# Design review: a minibinder against an APC4 WD40 domain protein

The target is the anaphase-promoting complex subunit 4 WD40 domain-containing protein from Streptophytina.

Target sequence: MDGSISVFDVQRAKFLHHLDGHTMPVRSLAYSPLDPRVLVSGSDDERIHMYDAEGKTLFSSMSGHSSWVLSVDVSPDGAAIASGSSDQTVKLWDPKMRVAVQTMTNHTDQVWGVKFEGGGGGVRGCLLASVSNDKSISLYNYS

Starting binder sequence: DDDNGGTAFLAFRKLGKKLIADVFYSPEVKSVEKIRRKARKIAEKMLKEEKLNLEIEVIMTKLN

In silico complex, binder last:
């Protein structure tokens, strides 16, 4: 199935396990920087999954986008997930509540990239950037 | 045993005609290029073993 993810230890060149659950291709992956057990994925099935990467288990499937989820990222403090979608929106998700807490609708075409800036938890590390086929880049203050 | 330090994980996903290799590596890694080369070699071996003809794309992401 095209939605499967195969995980390897690079330095040992050793297969670890599969992560399953998506029913369509996975477009983007991100690890939580503060919880290395958490892997977040975005897929053409319009869902965002959260996996326990050590336990090989899916523990959340978050819905809210109405088209392909093209990009995901996890904030430096692990407290927020961002997603960009073909539905032209950027969403912020609360990983503990497992729901979208903000939806940004300023883009007018597919949002193919999202990225948190300012890693390491600095005072000014609360920026999220998005890029879209509308030929623009947006910056959001998400704190 | 390669004395490169740190840790690195690789997650594969198929997307169209590409095999995407997402590489996540810790800041303690001494040579990121060694990690990228190893990741590409793993991807090439996987394509050979699976008898797949896909274009490999490697994406490198530094963990905090």
């Amino acid at each position: 199935m095209d939605g499967s993810i195969s995980v390897f230890d690079v330095q040992r060149a050793k297969f670890l396990h599969h992560l399953d659950g998506h029913t369509m291709p996975v477009r983007s992956l991100a690890y939580s920087p503060l919880d290395p057990r958490v892997l977040v994925s975005g897929s053409d099935d319009e869902r965002i999954h959260m996996y326990d990467a050590e336990g090989k288990t899916l523990f959340s499937s978050m819905s809210g986008h109405s088209s392909w989820v093209l990009s995901v990222d996890v904030s430096p403090d692990g407290a927020a997930i961002a997603s960009g979608s073909s539905d032209q929106t950027v969403k912020l998700w609360d990983p503990k509540m497992r729901v979208a807490v903000q939806t940004m609708t300023n883009h007018t075409d597919q949002v193919w990239g999202v990225k948190f800036e300012g890693g390491g938890g600095g005072v000014r590390g609360c920026l999220l950037a998005s890029v879209s086929n509308d030929k623009s880049i947006s910056l959001y203050n998400y704190s | 045993d390669d004395d490169n330090g740190g840790t690195a994980f690789l997650a594969f996903r198929k997307l169209g005609k590409k095999l995407i290799a997402d590489v996540f590596y810790s800041p303690e890694v001494k040579s990121v290029e060694k990690i990228r080369r190893k990741a590409r070699k793993i991807a090439e071996k996987m394509l050979k073993e699976e008898k797949l003809n896909l274009e490999i794309e490697v994406i490198m992401t530094k963990l905090n």

All structures and binding outcomes here are computed predictions, not measurements.

## Trial 1: K14R

Bearing the K14R substitution in its first strand, the binder is predicted to bind with about unchanged strength. The lysine only grazes target D2 and P25, and the arginine grazes P25 alone. Binder F24 also loses contact with target A30. Exchanging one positive side chain for another at the fringe of the site seems to matter little, and the starting design remains the current lead.

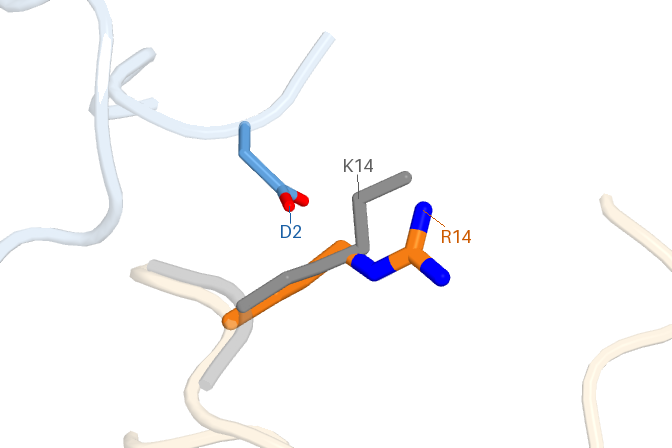
K14R near target D2, with the old side chain in gray, the new one in orange and the target in blue. Here and below, any dashes link polar atoms that lie close in one sampled model; a bond that most other predictions lack is treated as absent in the text.

## Trial 2: A11F

With A11F, also in the first strand, predicted binding goes up. The alanine hardly reaches target I5, S6, V7 and L29, whereas the phenylalanine rests against target I5, V7, L19, L29, Y31, L39 and A53. The ring probably fills a largely hydrophobic pocket that a methyl group leaves empty. This variant becomes the current lead.

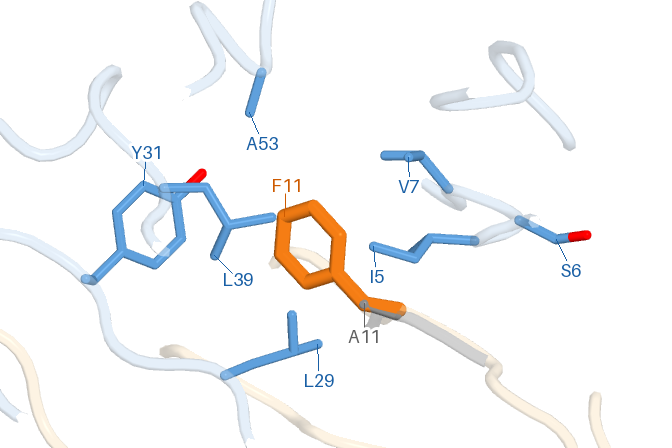
A11F with target I5, S6, V7, L29, Y31, L39 and A53.

## Trial 3: L15K

The modelled interface after L15K is far less stable. In the current lead, this first-strand leucine lies against target R27; with lysine, the binder has no reliable placement on the target. Leucine may cover the hydrocarbon part of the arginine, while lysine would bring a like charge close to it. The change is dropped.

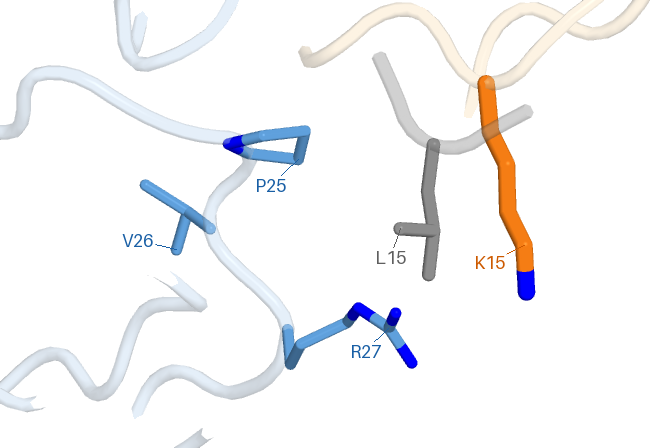
L15K beside target P25, V26 and R27.

## Trial 4: L15A

Bearing L15A, the binder is expected to bind far less strongly. Again, no dependable complex emerges once the leucine against target R27 is gone. Alanine is uncharged, so repulsion cannot account for both results at this position, and the likelier common cause is the loss of leucine's nonpolar bulk. The current lead keeps L15.

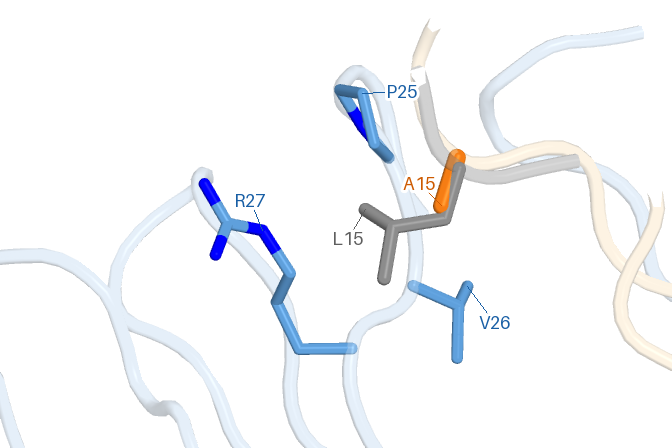
L15A beside target P25, V26 and R27.

## Trial 5: A8I

With A8I, predicted binding stays about where it is. This first-strand alanine touches target V10 and shares a backbone hydrogen bond with it. Isoleucine keeps the packing but loses the bond. Its extra nonpolar surface may offset that loss, but there is no net gain, and the binder retains A8.

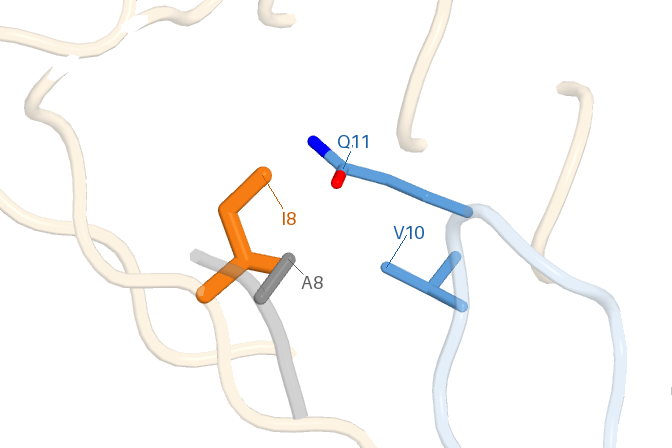
A8I next to target V10 and Q11.

## Trial 6: F11Y

After F11Y, the interface is predicted to be far less stable. The binder's phenylalanine sits among target I5, V7, L19, L29, Y31, L39 and A53, but the tyrosine variant cannot be placed with confidence. A hydroxyl is costly to bury among nonpolar groups, which is a plausible cause, though there is no trustworthy structure to check it against. F11 stays in the current lead.

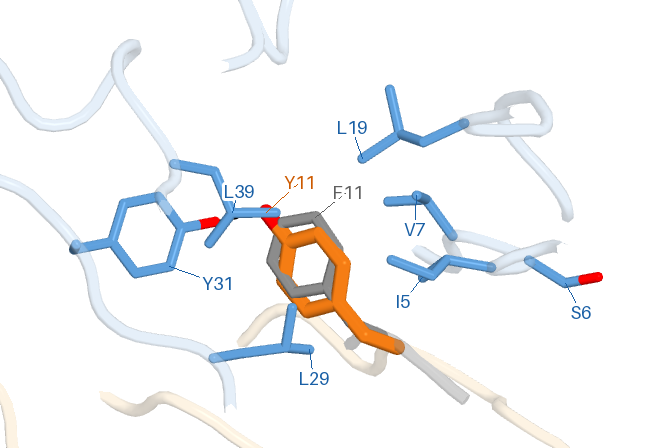
F11Y among target I5, S6, V7, L19, L29, Y31 and L39.

## Trial 7: F9T

Bearing F9T in its first strand, the binder is predicted to bind far more strongly. The phenylalanine leans on target L16, while the threonine only brushes target V7, F8 and V10, so the contacts alone do not explain the gain. Threonine favors strand conformations, and removing a bulky ring may let the binder's strand settle more easily against the target's. T9 joins F11 in the current lead.

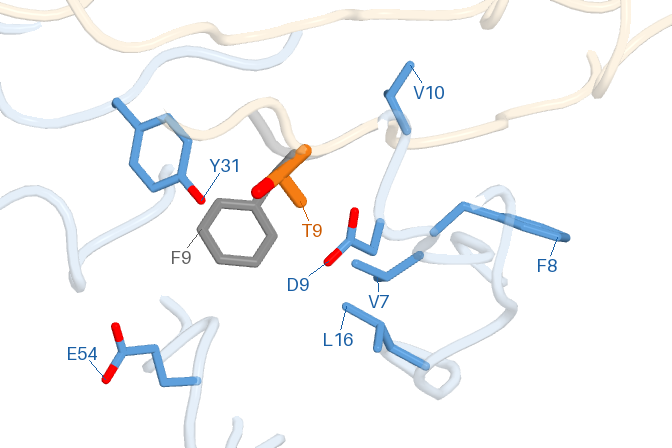
F9T with target V7, F8, D9, V10, L16, Y31 and E54.

## Trial 8: I42V

With I42V, in the binder's helix, computed binding goes down. The isoleucine contacts target F8, V10 and A13. Valine, one carbon smaller, still meets F8 and A13 but no longer reaches V10. This nonpolar patch appears to reward the longer side chain, and the binder keeps I42.

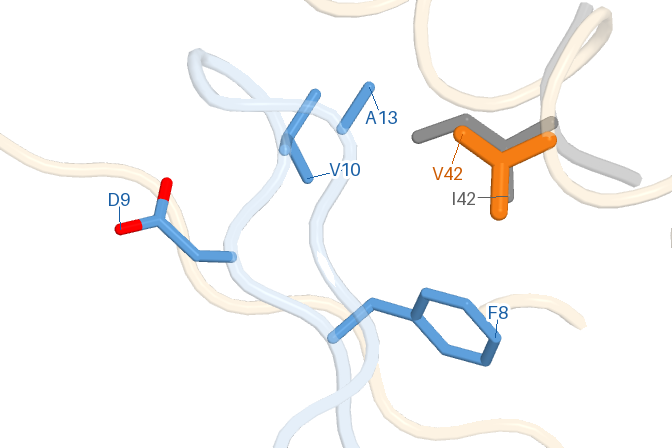
I42V with target F8, D9, V10 and A13.

## Trial 9: F12L

The modelled interface after F12L is more stable. Leucine preserves this first-strand position's backbone hydrogen bond with target S6 and its packing against target F8, giving up only the packing against S6. Elsewhere, binder R13 gains contact with target I5 but loses its hydrogen bond to the backbone of target R27, and binder L63 picks up target R37. Binder L10 and F11 lose touch with target V10 and A53, respectively.

These mixed shifts point to no single cause, though the smaller side chain may fit more comfortably beside target F8. L12 is carried into the current lead.

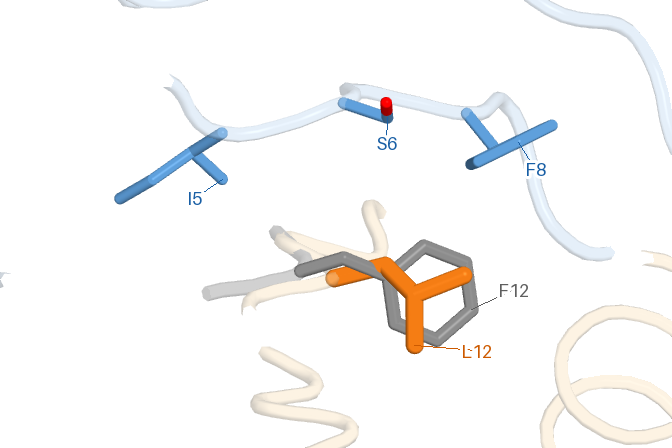
F12L beside target I5, S6 and F8.

## Trial 10: K38Q

Bearing K38Q in its helix, the binder is expected to bind about as strongly as the current lead. The lysine donates a hydrogen bond to the backbone of target Q11, whereas the glutamine rests against target V10. One modest interaction seems to stand in for another, and the positive charge looks dispensable. The change is not kept.

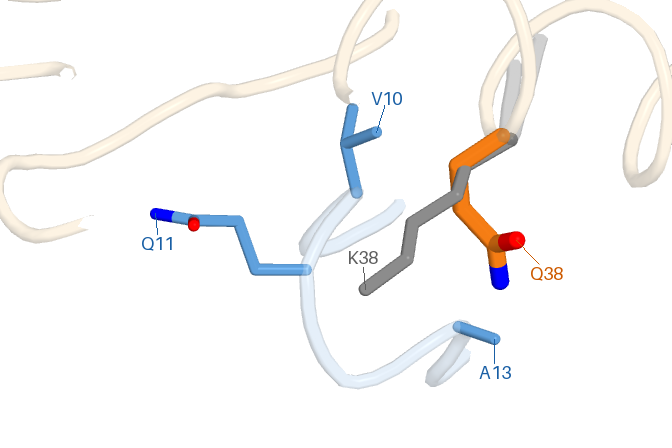
K38Q near target V10, Q11 and A13.

## Trial 11: N4D

With N4D, in the binder's N-terminal loop, predicted binding stays put. Asparagine and aspartate both make only glancing contact with target Q11, and binder G5 loses its backbone hydrogen bond to that residue. Neither the added charge nor the lost bond appears to count for much at this edge. The current lead stands.

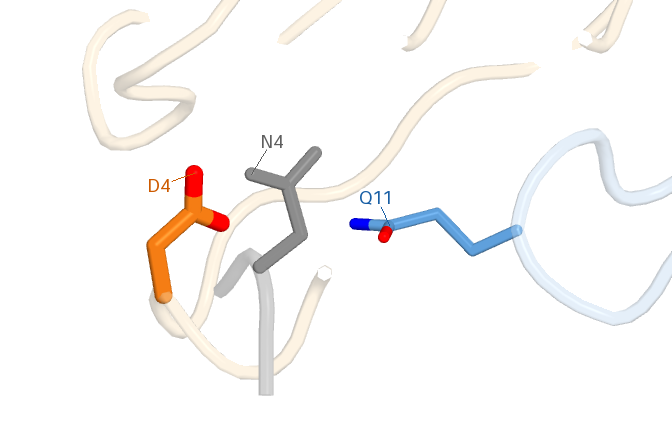
N4D near target Q11.

## Trial 12: K38L

After K38L, the interface is predicted to be less stable. Leucine trades the hydrogen bond to the backbone of target Q11 for packing against target V10, and binder D22 gains contact with target L29. Glutamine makes the same trade at position 38 without a penalty, so the lost bond is not a sufficient explanation. This helix position may prefer a polar tip. The binder retains K38.

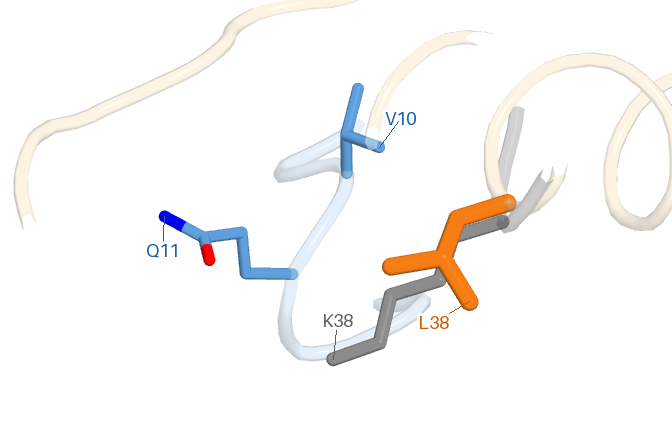
K38L near target V10 and Q11.

## Trial 13: F24I

Bearing F24I in its second strand, the binder is predicted to bind less strongly. The phenylalanine spans target L29 and Y31, while isoleucine reaches only Y31. Binder R13 and D22 gain contact with target L29, but R13 leaves target I5 and binder L63 leaves target R37. A broad ring probably covers this surface better than a shorter, branched side chain. F24 stays.

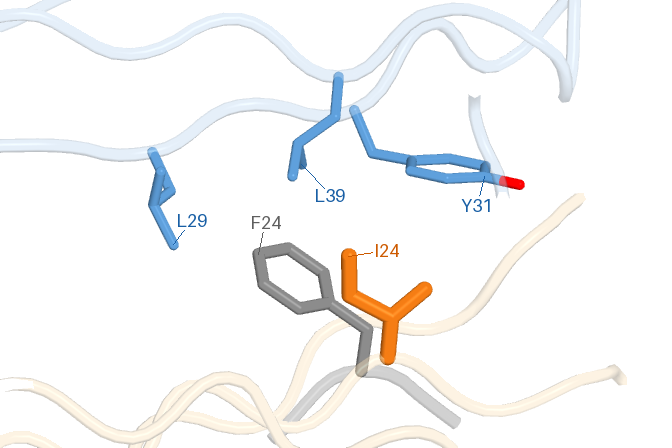
F24I with target L29, Y31 and L39.

## Trial 14: F11Y

With F11Y, now in a binder carrying T9 and L12, computed binding goes down. This time the complex is well defined: the tyrosine keeps the ring's contacts with target I5, V7, L19, L29, Y31 and L39 and adds a hydrogen bond to Y31. Binder D22 gains contact with target L29, and binder L63 loses target R37. The new bond probably fails to repay the cost of stripping water from the hydroxyl, a reading consistent with trial 6. The current lead keeps F11.

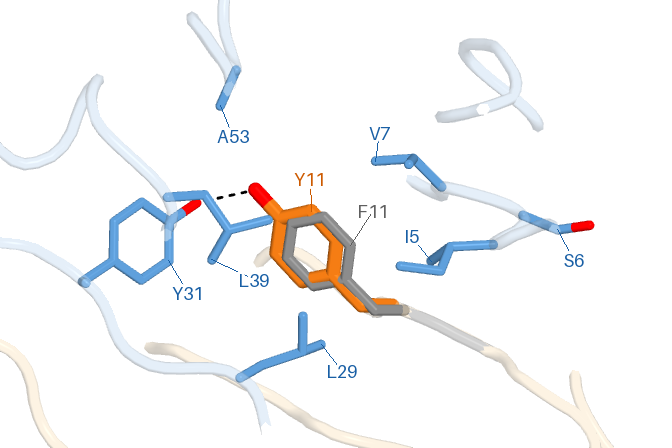
F11Y among target I5, S6, V7, L29, Y31, L39 and A53.

## Trial 15: A8K

The modelled interface after A8K is far less stable. Lysine retains the backbone hydrogen bond with target V10 but loses the packing against it, and binder G5 and G6 both lose their bonds to target Q11. New contacts from binder R13 and D22 to target L29, and a bond from R13 to the backbone of target R27, do not compensate. Since isoleucine is tolerated here, the problem is more likely a long, charged side chain beside a valine than added bulk alone. A8 stays.

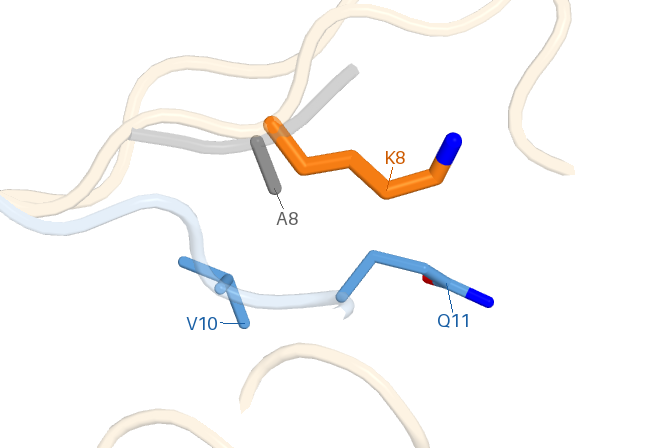
A8K next to target V10 and Q11.

## Trial 16: I35Q

Bearing I35Q in its helix, the binder is expected to bind with much the same strength. The isoleucine lies against target V10 and Q11, which the glutamine only skims, and binder G5 loses its bond to Q11. Meanwhile, binder K38 gains contact with target V10, and binder R13 bonds to the backbone of target R27. These shifts may roughly cancel, and the current lead is unchanged.

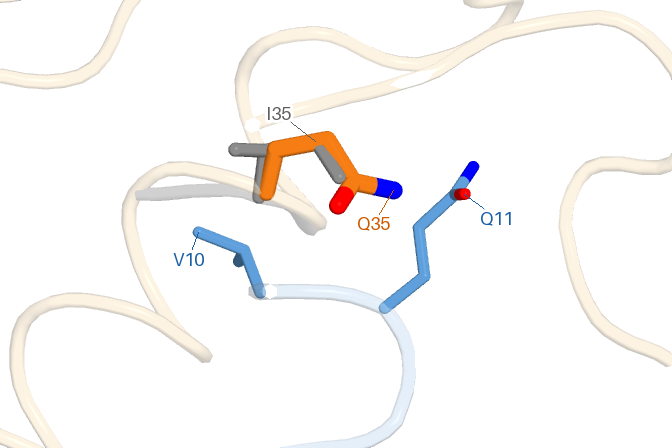
I35Q near target V10 and Q11.

## Trial 17: V58I

With V58I, in the binder's third strand, predicted binding holds about steady. Neither side chain makes lasting contact with the target, which probably explains why the extra carbon has little effect. Binder D22 gains contact with target L29 without apparent benefit. The change is not carried forward.

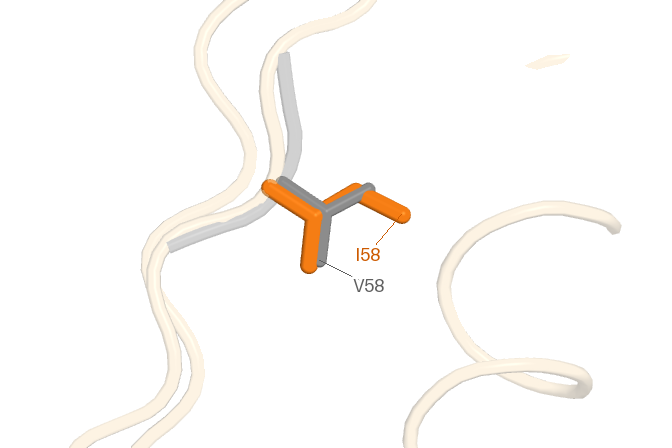
V58I, with no target residue close enough to be drawn.

## Trial 18: L10P

After L10P, the interface is predicted to be far less stable. The leucine, in the binder's first strand, both touches target F8 and shares a backbone hydrogen bond with it. With proline, no convincing bound arrangement is found. Proline has no amide hydrogen to donate and restricts the backbone, so it probably disrupts the pairing between the two strands. The binder keeps L10.

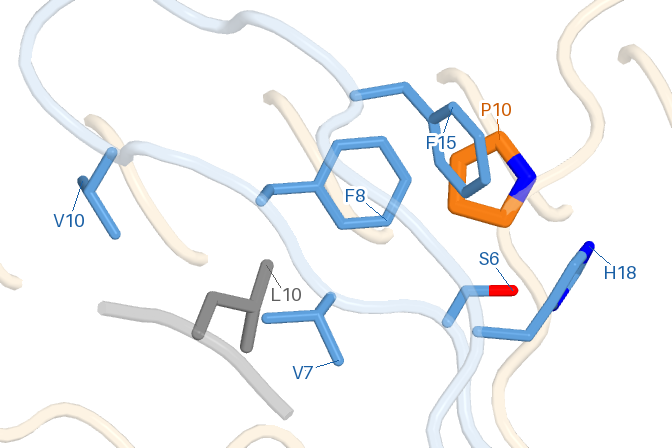
L10P laid onto the earlier design's pose, with target S6, V7, F8, V10, F15 and H18.

## The best design

The highest-ranked variant differs from the start by F9T, A11F and F12L. Its interface is modelled with confidence, and it is predicted to bind far more strongly than the starting design.

Final binder sequence: DDDNGGTATLFLRKLGKKLIADVFYSPEVKSVEKIRRKARKIAEKMLKEEKLNLEIEVIMTKLN

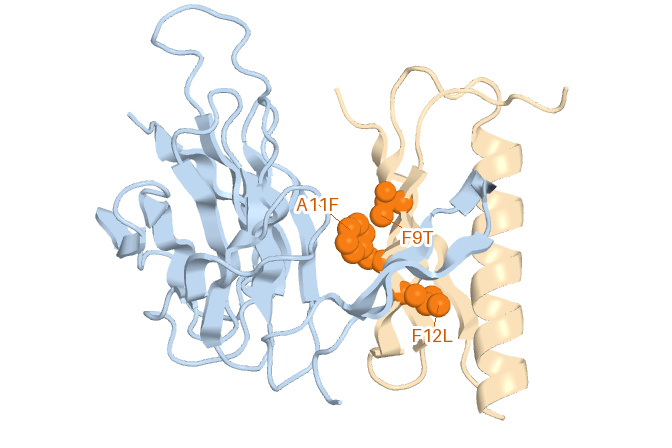
The whole final complex, with the target in pale blue, the binder in pale orange and the side chains that differ from the start as orange spheres.

## What this target wants from a binder

The predictions favor a binder strand paired with the target's own, with backbone hydrogen bonds from binder positions 8, 10 and 12 to target V10, F8 and S6. Along it, they favor phenylalanine at 11 for the pocket lined by target I5, V7, L19, L29, Y31 and L39, and leucine at 15 against target P25 and R27. Larger is not always better: threonine outranks phenylalanine at 9, as does leucine at 12. Position 8 suits a nonpolar residue, with alanine and isoleucine about equal.

Beyond that strand, the predictions prefer phenylalanine to isoleucine at binder position 24, over target L29 and Y31, and isoleucine to valine at 42, against target F8 and A13. Binder position 38 does better with lysine or glutamine than with leucine. Positions 4, 14, 35 and 58 each tolerate the one alternative tried.

The changes to avoid most, on these predictions, are proline at binder position 10, lysine at 8, lysine or alanine at 15, and tyrosine at 11, even when its hydroxyl finds a hydrogen-bond partner.